User: What is the target, and where does the binder sit? These are the starting sequences.

Target: MSPEPVLSEPSPLPKLHEFMPAVLSYLSDGSVRTSKEIRSAVAEALGLSSRQLAAKLPSGRLVYADRTYWAYKYLEQWGAVKSPQHAHFVIMDKGRGLMVGMHYRRGGCQ

Binder, a nanobody: EVQLQASGGGFVQPGGSLRLSCAASGSIRDLLVVGWFRQAPGKEREFVSAIFTGFPGLSYYADSVKGRFTISRDNSKNTVYLQMNSLRAEDTATYYCAPTDPINLRPAYDYWGQGTQVTVSS

Backbone model:
């Protein structure tokens, strides 16, 4: 322990389940996008700072890139997106259905 | 359609423990995410914990229960468990388990399975 959490952590990046909405939003126009395009768009949408973009896992992999990867892989397992060819992704109807629920998440009250 | 049924509630003193069970009528792997929710009288339903059964597997907790509650699963019994330790009066609620939206951490449908009552009082 685990050390006591610092107020506001140091939890420098959003968690995996926070990356998933950004991935879906980027894919929402129905375009086929590459994994590289998704990573860049998600970083911009989440407003990641230079420090967050540079953060690395012990393996040396960039944290934000790894979380984006698992975000779209988890969405794929759910059936929210599909991969029509290697490293390309497109939104599916289940993904559009998940987006209906998203309108309650970001400060909207309904 | 896989149905979920919560059980294991009861009366317990503050500081005590309970283990809730969420039994599925089919494979819990097919649900991908199962969550626990609770609702106290006069309050809105709130998220408690979720277990993500996809690859990679993950568990997530509301801040109010972190360190006290542990979610787990037993695929051979098609059951998700919620181990609740260090219970407090404010944990008193009806607890529900449901197939869970991985994005919003809410029941995936307008799903309201049978709940199980947890009462923490001295």
């Amino acid at each position: 322990m685990s050390p006591e959490p610092v107020l506001s952590e140091p939890s420098p990046l959003p968690k995996l389940h926070e990356f998933m909405p950004a991935v879906l939003s980027y894919l929402s126009d129905g375009s086929v996008r590459t994994s590289k395009e998704i990573r860049s768009a998600v970083a911009e949408a989440l407003g990641l700072s230079s420090r967050q973009l540079a953060a690395k896992l012990p393996s040396g992999r960039l944290v934000y890139a790894d979380r984006t990867y698992w975000a779209y892989k988890y969405l794929e397992q759910w059936g929210a997106v599909k991969s029509p060819q290697h490293a390309h992704f497109v939104i599916m109807d289940k993904g559009r259905g998940l987006m209906v629920g998203m309108h309650y998440r970001r400060g909207g009250c309904q | 359609e896989v149905q979920l049924q919560a059980s294991g509630g009861g009366f317990v003193q503050p500081g005590g423990s309970l283990r809730l069970s969420c039994a599925a009528s089919g494979s819990i792997r097919d649900l991908l995410v199962v969550g626990w929710f609770r609702q106290a009288p006069g309050k809105e339903r709130e998220f408690v914990s979720a277990i993500f059964t996809g690859f990679p597997g993950l568990s997530y907790y509301a801040d109010s229960v972190k360190g006290r509650f542990t979610i787990s699963r037993d695929n051979s019994k098609n059951t998700v468990y919620l181990q609740m330790n260090s219970l407090r009066a404010e944990d008193t609620a009806t607890y529900y388990c449901a197939p869970t939206d991985p994005i919003n951490l809410r029941p995936a449908y307008d799903y309201w399975g049978q709940g199980t009552q947890v009462t923490v009082s001295s």

Expert: The target is a winged helix-turn-helix domain-containing protein from Rothia, possibly just one domain of it. The site is mostly helical, with aromatic W70, Y74 and W78, aliphatic L16, M20, L24 and L98, and polar H17, K73 and Q77. K15 and M102 lie in loops.

All structures and outcomes here are computed by a structure prediction model, with no assay behind them. Numbering runs sequentially along each chain, without an antibody scheme. Every swap is in the binder, and each trial is compared with the best design so far.

User: The first trial is I103Q, in CDR3. I103 packs against the target's M20, P21, L98 and M102, and its backbone hydrogen-bonds to the target's R105. What happens?

Expert: Predicted affinity is lower, so the starting design stays. The variant cannot be placed with confidence, but a polar amide probably suits this greasy patch poorly.

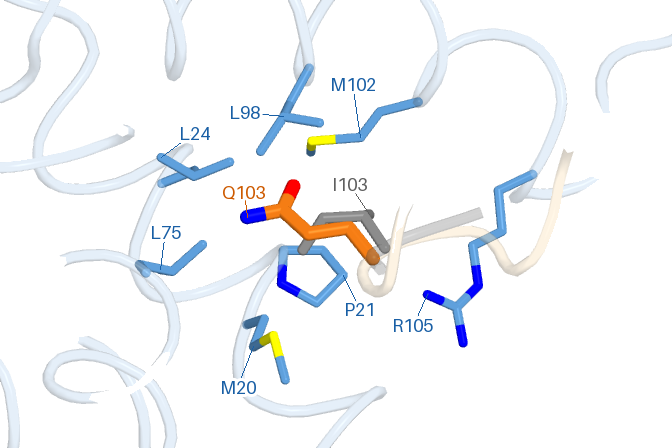
I103Q near the target's M20, P21, L98 and M102, overlaid on the earlier pose, with the old side chain gray, the new one orange and target residues blue. Dashes in these pictures mark polar contacts in a single prediction; the text goes by what most predictions agree on, which may be fewer bonds.

User: What about I103V at that patch, along with L58V in CDR2, where leucine rests on the target's L16?

Expert: The modelled interface improves greatly, and both swaps carry forward. V103 keeps the target's M20, P21 and M102, while V58 only grazes L16. The binder's Y60 gains a hydrogen bond to the target's L16 backbone, and its P102 and L105 reach the target's M20 and H17, respectively. Smaller hydrophobic side chains may let the loops settle closer, though neither swap is isolated.

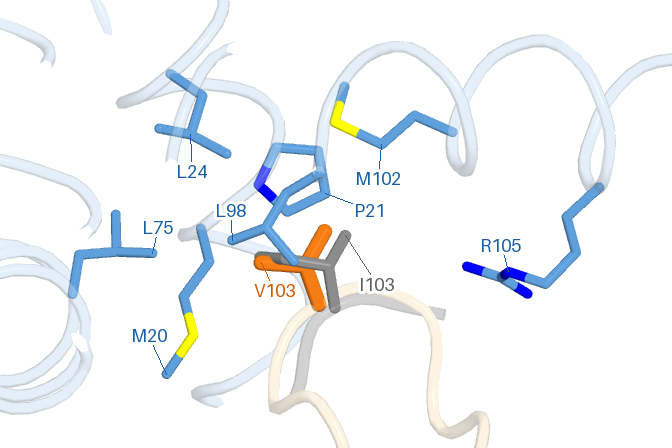
I103V among the target's M20, P21, L24, L98 and M102.

User: Next come F55Y and D101M. F55 lies against the target's W70 and bonds through its backbone to Y74, while D101 in CDR3 just brushes the target's W78 and L98.

Expert: The pair is predicted to be deleterious and is dropped. The pose shifts, with Y55 retaining W70 but losing the hydrogen bond, and M101 packing against L98. The lost bond may matter, but either swap could be responsible.

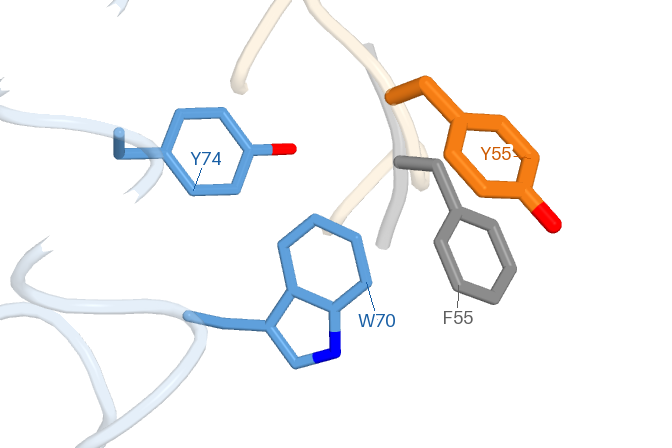
F55Y beside the target's W70 and Y74.

User: How do L32I, V58S and L105F fare together? L32 in CDR1 contacts the target's Q77 and W78, V58 grazes its L16, and L105 in CDR3 sits on its H17.

Expert: Predicted affinity increases, and all three join the best design so far. In a shifted pose, I32 adds the target's Y74, S58 still grazes L16, and F105 stays on H17. The binder's V103 reaches the target's L24, and its K66 moves away from the target's similarly charged K15. Broader packing and less repulsion may outweigh the loss of F55's contact with W70 and Y60's bond to L16.

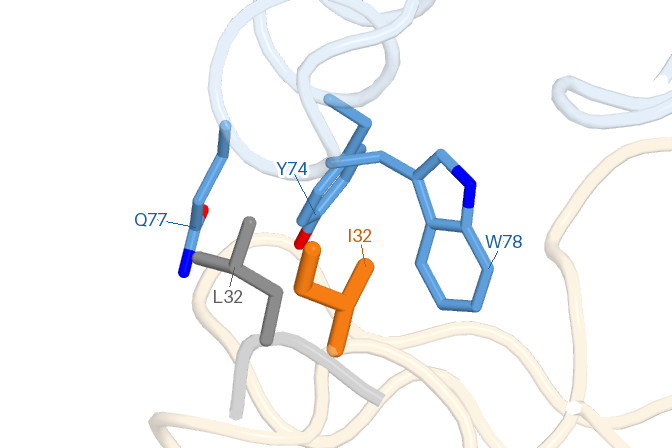
L32I beside the target's Y74, Q77 and W78.

User: And F55G with D101N? F55 has a backbone hydrogen bond to the target's Y74, and D101 now packs against the target's W78 and L98.

Expert: These are predicted to destabilize the complex severely. G55 keeps the bond, but the pose shifts and N101 retains only W78. The binder's V103 leaves the target's L24, and its N104 loses a hydrogen bond to the L98 backbone. Either a more flexible CDR2 or the missing charge could unsettle the fit.

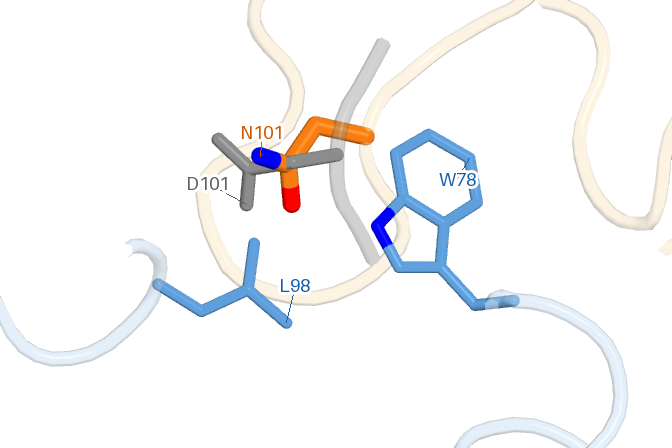
D101N beside the target's W78 and L98.

User: Take I32H and N104V. I32 touches the target's Y74, Q77 and W78, and N104 makes that bond to the L98 backbone.

Expert: Predicted affinity is much lower. H32 loses W78, and V104 rests against the target's M102 and R105, with no side-chain group able to hydrogen-bond. The binder's Y60 also loses its bond to the target's H17 backbone. New contacts from the binder's G54 and V103 apparently fail to compensate.

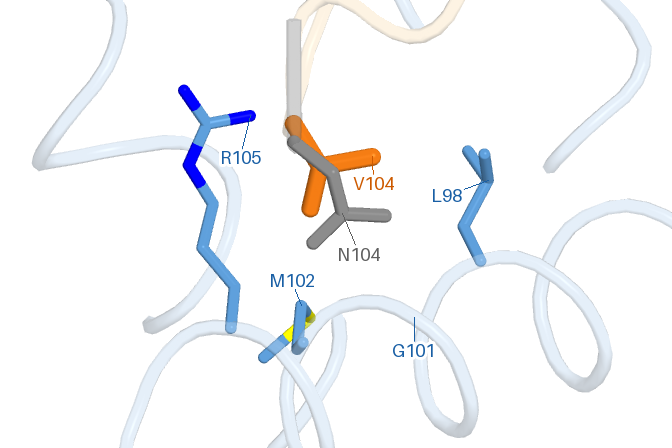
N104V near the target's L98, G101, M102 and R105.

User: What does G54F do? This CDR2 glycine makes only faint contact with the target's Y74.

Expert: The modelled interface deteriorates sharply. The binder adopts a different pose, with F54 against the target's H17, M20 and P21. Perhaps the original arrangement has no room for a ring, or the loop needs a backbone shape that glycine allows.

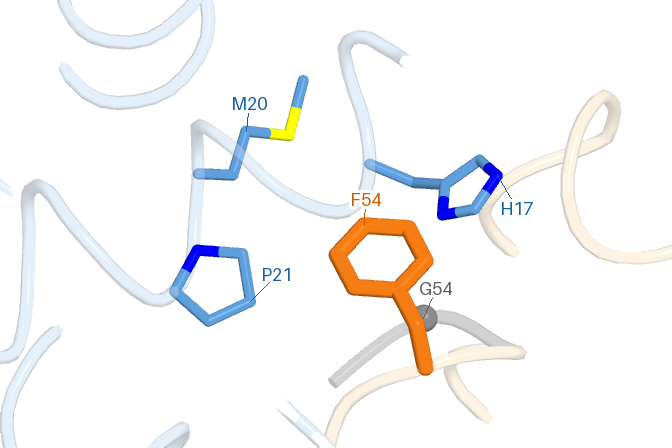
G54F with the target's H17, M20 and P21, the old binder overlaid on the new pose.

User: F105Y adds a hydroxyl to the ring that sits on the target's H17. What is the result?

Expert: Predicted affinity decreases. Y105 still meets H17, but the pose shifts. The binder's Y60 loses both the target's K15 and its bond to the H17 backbone, and V103 comes off the target's M20. Accommodating the hydroxyl may displace these neighbours.

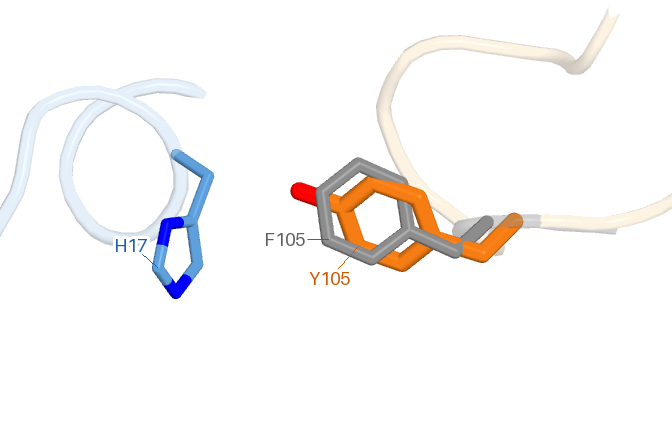
F105Y beside the target's H17.

User: How about F52W? F52 in CDR2 packs against the target's H17, M20 and Y74.

Expert: The swap is predicted to be strongly deleterious. No reliable pose emerges, so the new contacts are unknown. Phenylalanine may fit closely among those three residues, leaving too little space for tryptophan's double ring.

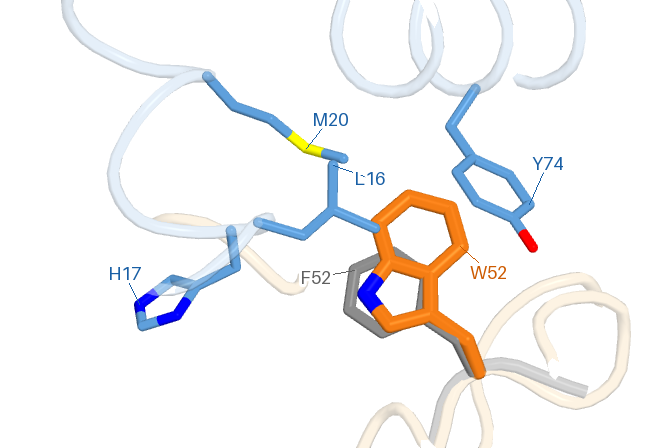
F52W near the target's L16, H17, M20 and Y74, overlaid on the earlier pose.

User: And S59P, where the CDR2 serine only skims the target's K15?

Expert: There is a large drop in predicted affinity. P59 has no consistent target contact. The binder's F55 regains the target's W70, but P56 loses it, F52 leaves the target's H17, and Y60 loses its bond there. Proline restricts the backbone and lacks an amide hydrogen, so it may distort the stretch that positions these residues.

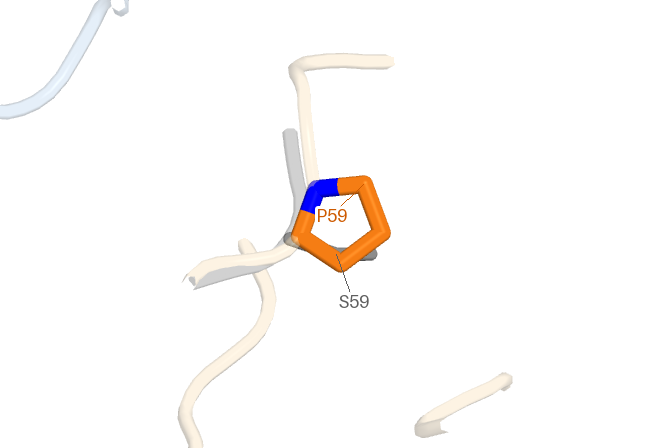
S59P, with the old binder overlaid on the new pose and no target residue near enough to draw.

User: The next trial pairs D101A with P102I. D101 contacts the target's W78 and L98, and P102 its M20 and W78.

Expert: The modelled interface deteriorates greatly, and the binder's placement becomes uncertain. Removing both a charge and a rigid proline could change the shape of CDR3, though their effects cannot be separated.

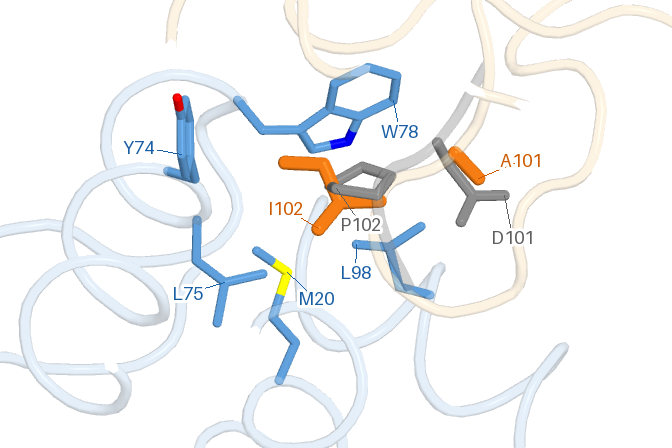
P102I and D101A near the target's M20, Y74, W78 and L98, overlaid on the earlier pose.

User: What if F105D replaces the ring on the target's H17 with a carboxylate?

Expert: Predicted affinity is lower. D105 makes no lasting target contact, the binder's Y60 loses K15 and its H17 bond, and D101 leaves the target's L98. The binder's S58 and N104 gain contacts, apparently without making up the difference. Together with the tyrosine result, this suggests H17 is better met by a nonpolar side chain.

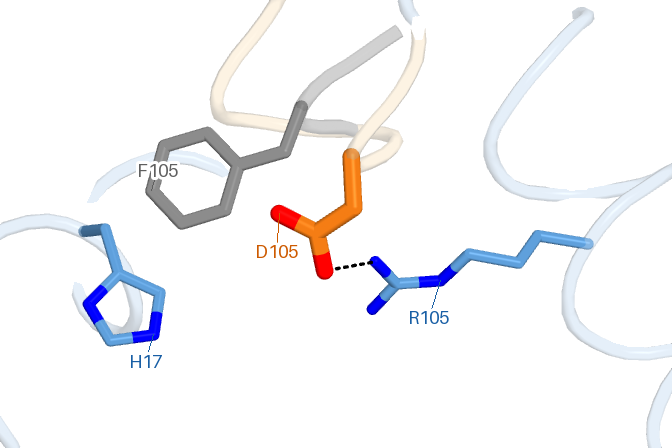
F105D with the target's H17 and R105.

User: Consider I32L, G54A and D101L. I32 contacts the target's Y74, Q77 and W78, G54 brushes its Y74, and D101 lies against its W78 and L98.

Expert: The combination is predicted to destabilize the complex substantially, and it yields no trustworthy pose. L32 was tolerated in earlier designs, which casts some suspicion on the other two swaps, but no contacts are available to explain the result.

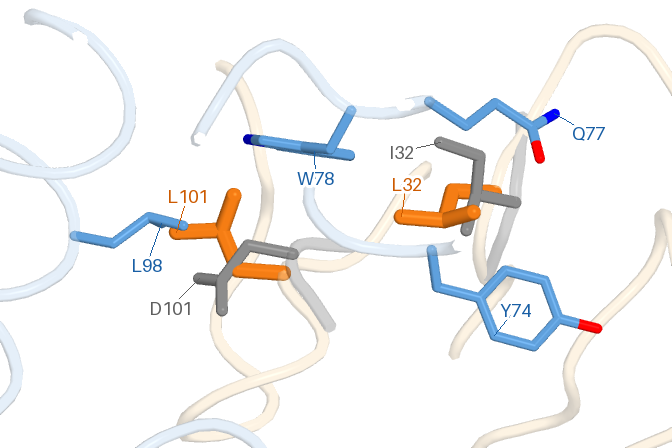
I32L and D101L near the target's Y74, Q77, W78 and L98, overlaid on the earlier pose.

User: What about F52P, F105L and R106L? F52 touches the target's H17, M20 and Y74, F105 its H17, and R106 is marginally in contact with its G101.

Expert: Predicted affinity decreases steeply, again without a dependable pose. Losing the central ring at 52 and constraining the backbone there is a plausible cause, although the other swaps may contribute.

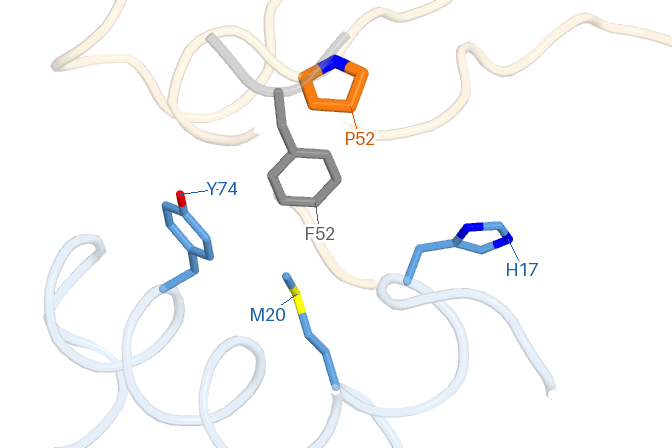
F52P beside the target's H17, M20 and Y74.

User: How does L31K fare? This CDR1 leucine hardly reaches the target's W78.

Expert: It is predicted to be beneficial and becomes part of the best design so far. The pose shifts, and K31 packs against the target's W70, K73, Y74 and Q77. Lysine's long chain can lie along aromatic rings while its charged tip stays exposed, which may explain the gain. The binder's T53 adds a backbone hydrogen bond to Y74, and F55 meets the target's L16 and W70. In exchange, I32 gives up Y74 and W78, and P56 leaves W70.

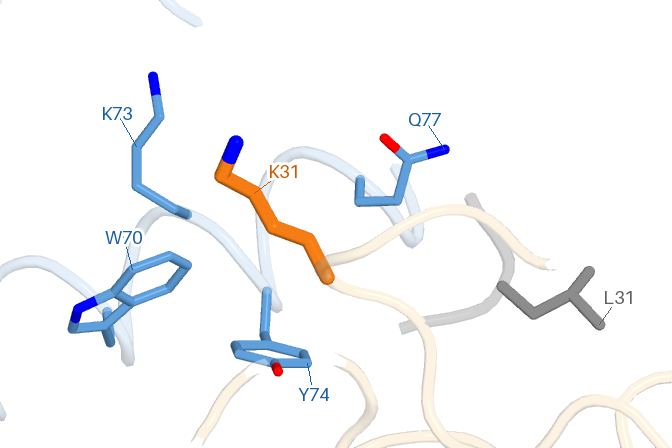
L31K with the target's W70, K73, Y74 and Q77, the old binder overlaid on the new pose.

User: And K31L, F52Y and T100V together? K31 has those four contacts, F52 sits among the target's L16, H17, M20 and Y74, and T100 in CDR3 grazes its W78.

Expert: The modelled interface deteriorates, so the swaps are discarded. Y52 and V100 keep their predecessors' contacts, but L31 returns to brushing W78. As the pose shifts, I32 regains Y74 and W78 and F55 bonds to Y74, while the binder's T53 and P102 lose Y74 and V103 loses the target's L24. Undoing the lysine may be enough to explain this, so tyrosine at 52 remains an open question.

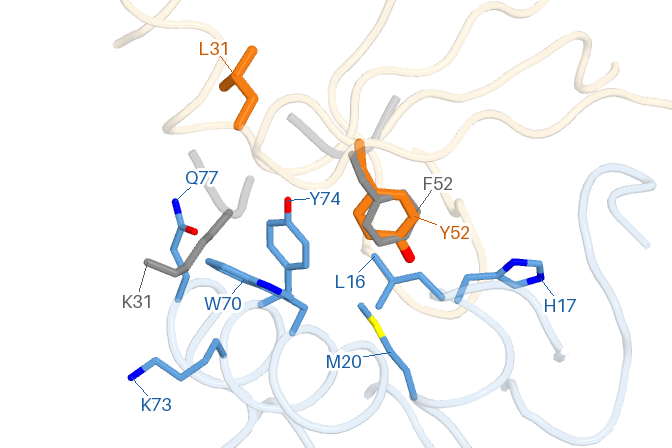
F52Y and K31L near the target's L16, H17, M20, W70, K73, Y74 and Q77.

User: Which design is best overall?

Expert: The one carrying L31K, L32I, L58S, I103V and L105F. Its predicted affinity is far higher than the starting design's, and its interface is confidently modelled.

Final sequence: EVQLQASGGGFVQPGGSLRLSCAASGSIRDKIVVGWFRQAPGKEREFVSAIFTGFPGSSYYADSVKGRFTISRDNSKNTVYLQMNSLRAEDTATYYCAPTDPVNFRPAYDYWGQGTQVTVSS

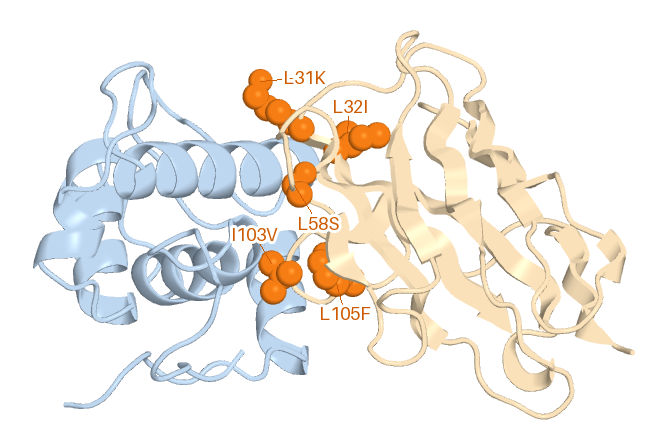
The whole final complex, with the target pale blue, the binder pale orange and side chains that differ from the start as orange spheres.

User: What does this target want from a binder?

Expert: The predictions favor covering its aromatic and aliphatic surface with closely fitting side chains. In CDR1, lysine at 31 spans the target's W70, K73, Y74 and Q77. In CDR2, phenylalanines at 52 and 55 share the target's L16 and Y74, while framework Y60 hydrogen-bonds to the target's H17 backbone.

In CDR3, they favor a compact hydrophobic residue at 103 for the target's L24, L98 and M102, and phenylalanine at 105 for its H17. The binder's D101 and P102 cover the target's W78, and its N104 bonds to the L98 backbone. These three seem worth keeping, although each was only changed alongside other swaps.

The predictions disfavor glutamine at 103, a hydroxyl or negative charge at 105, tryptophan at 52, a bulky ring at 54 and proline at 59.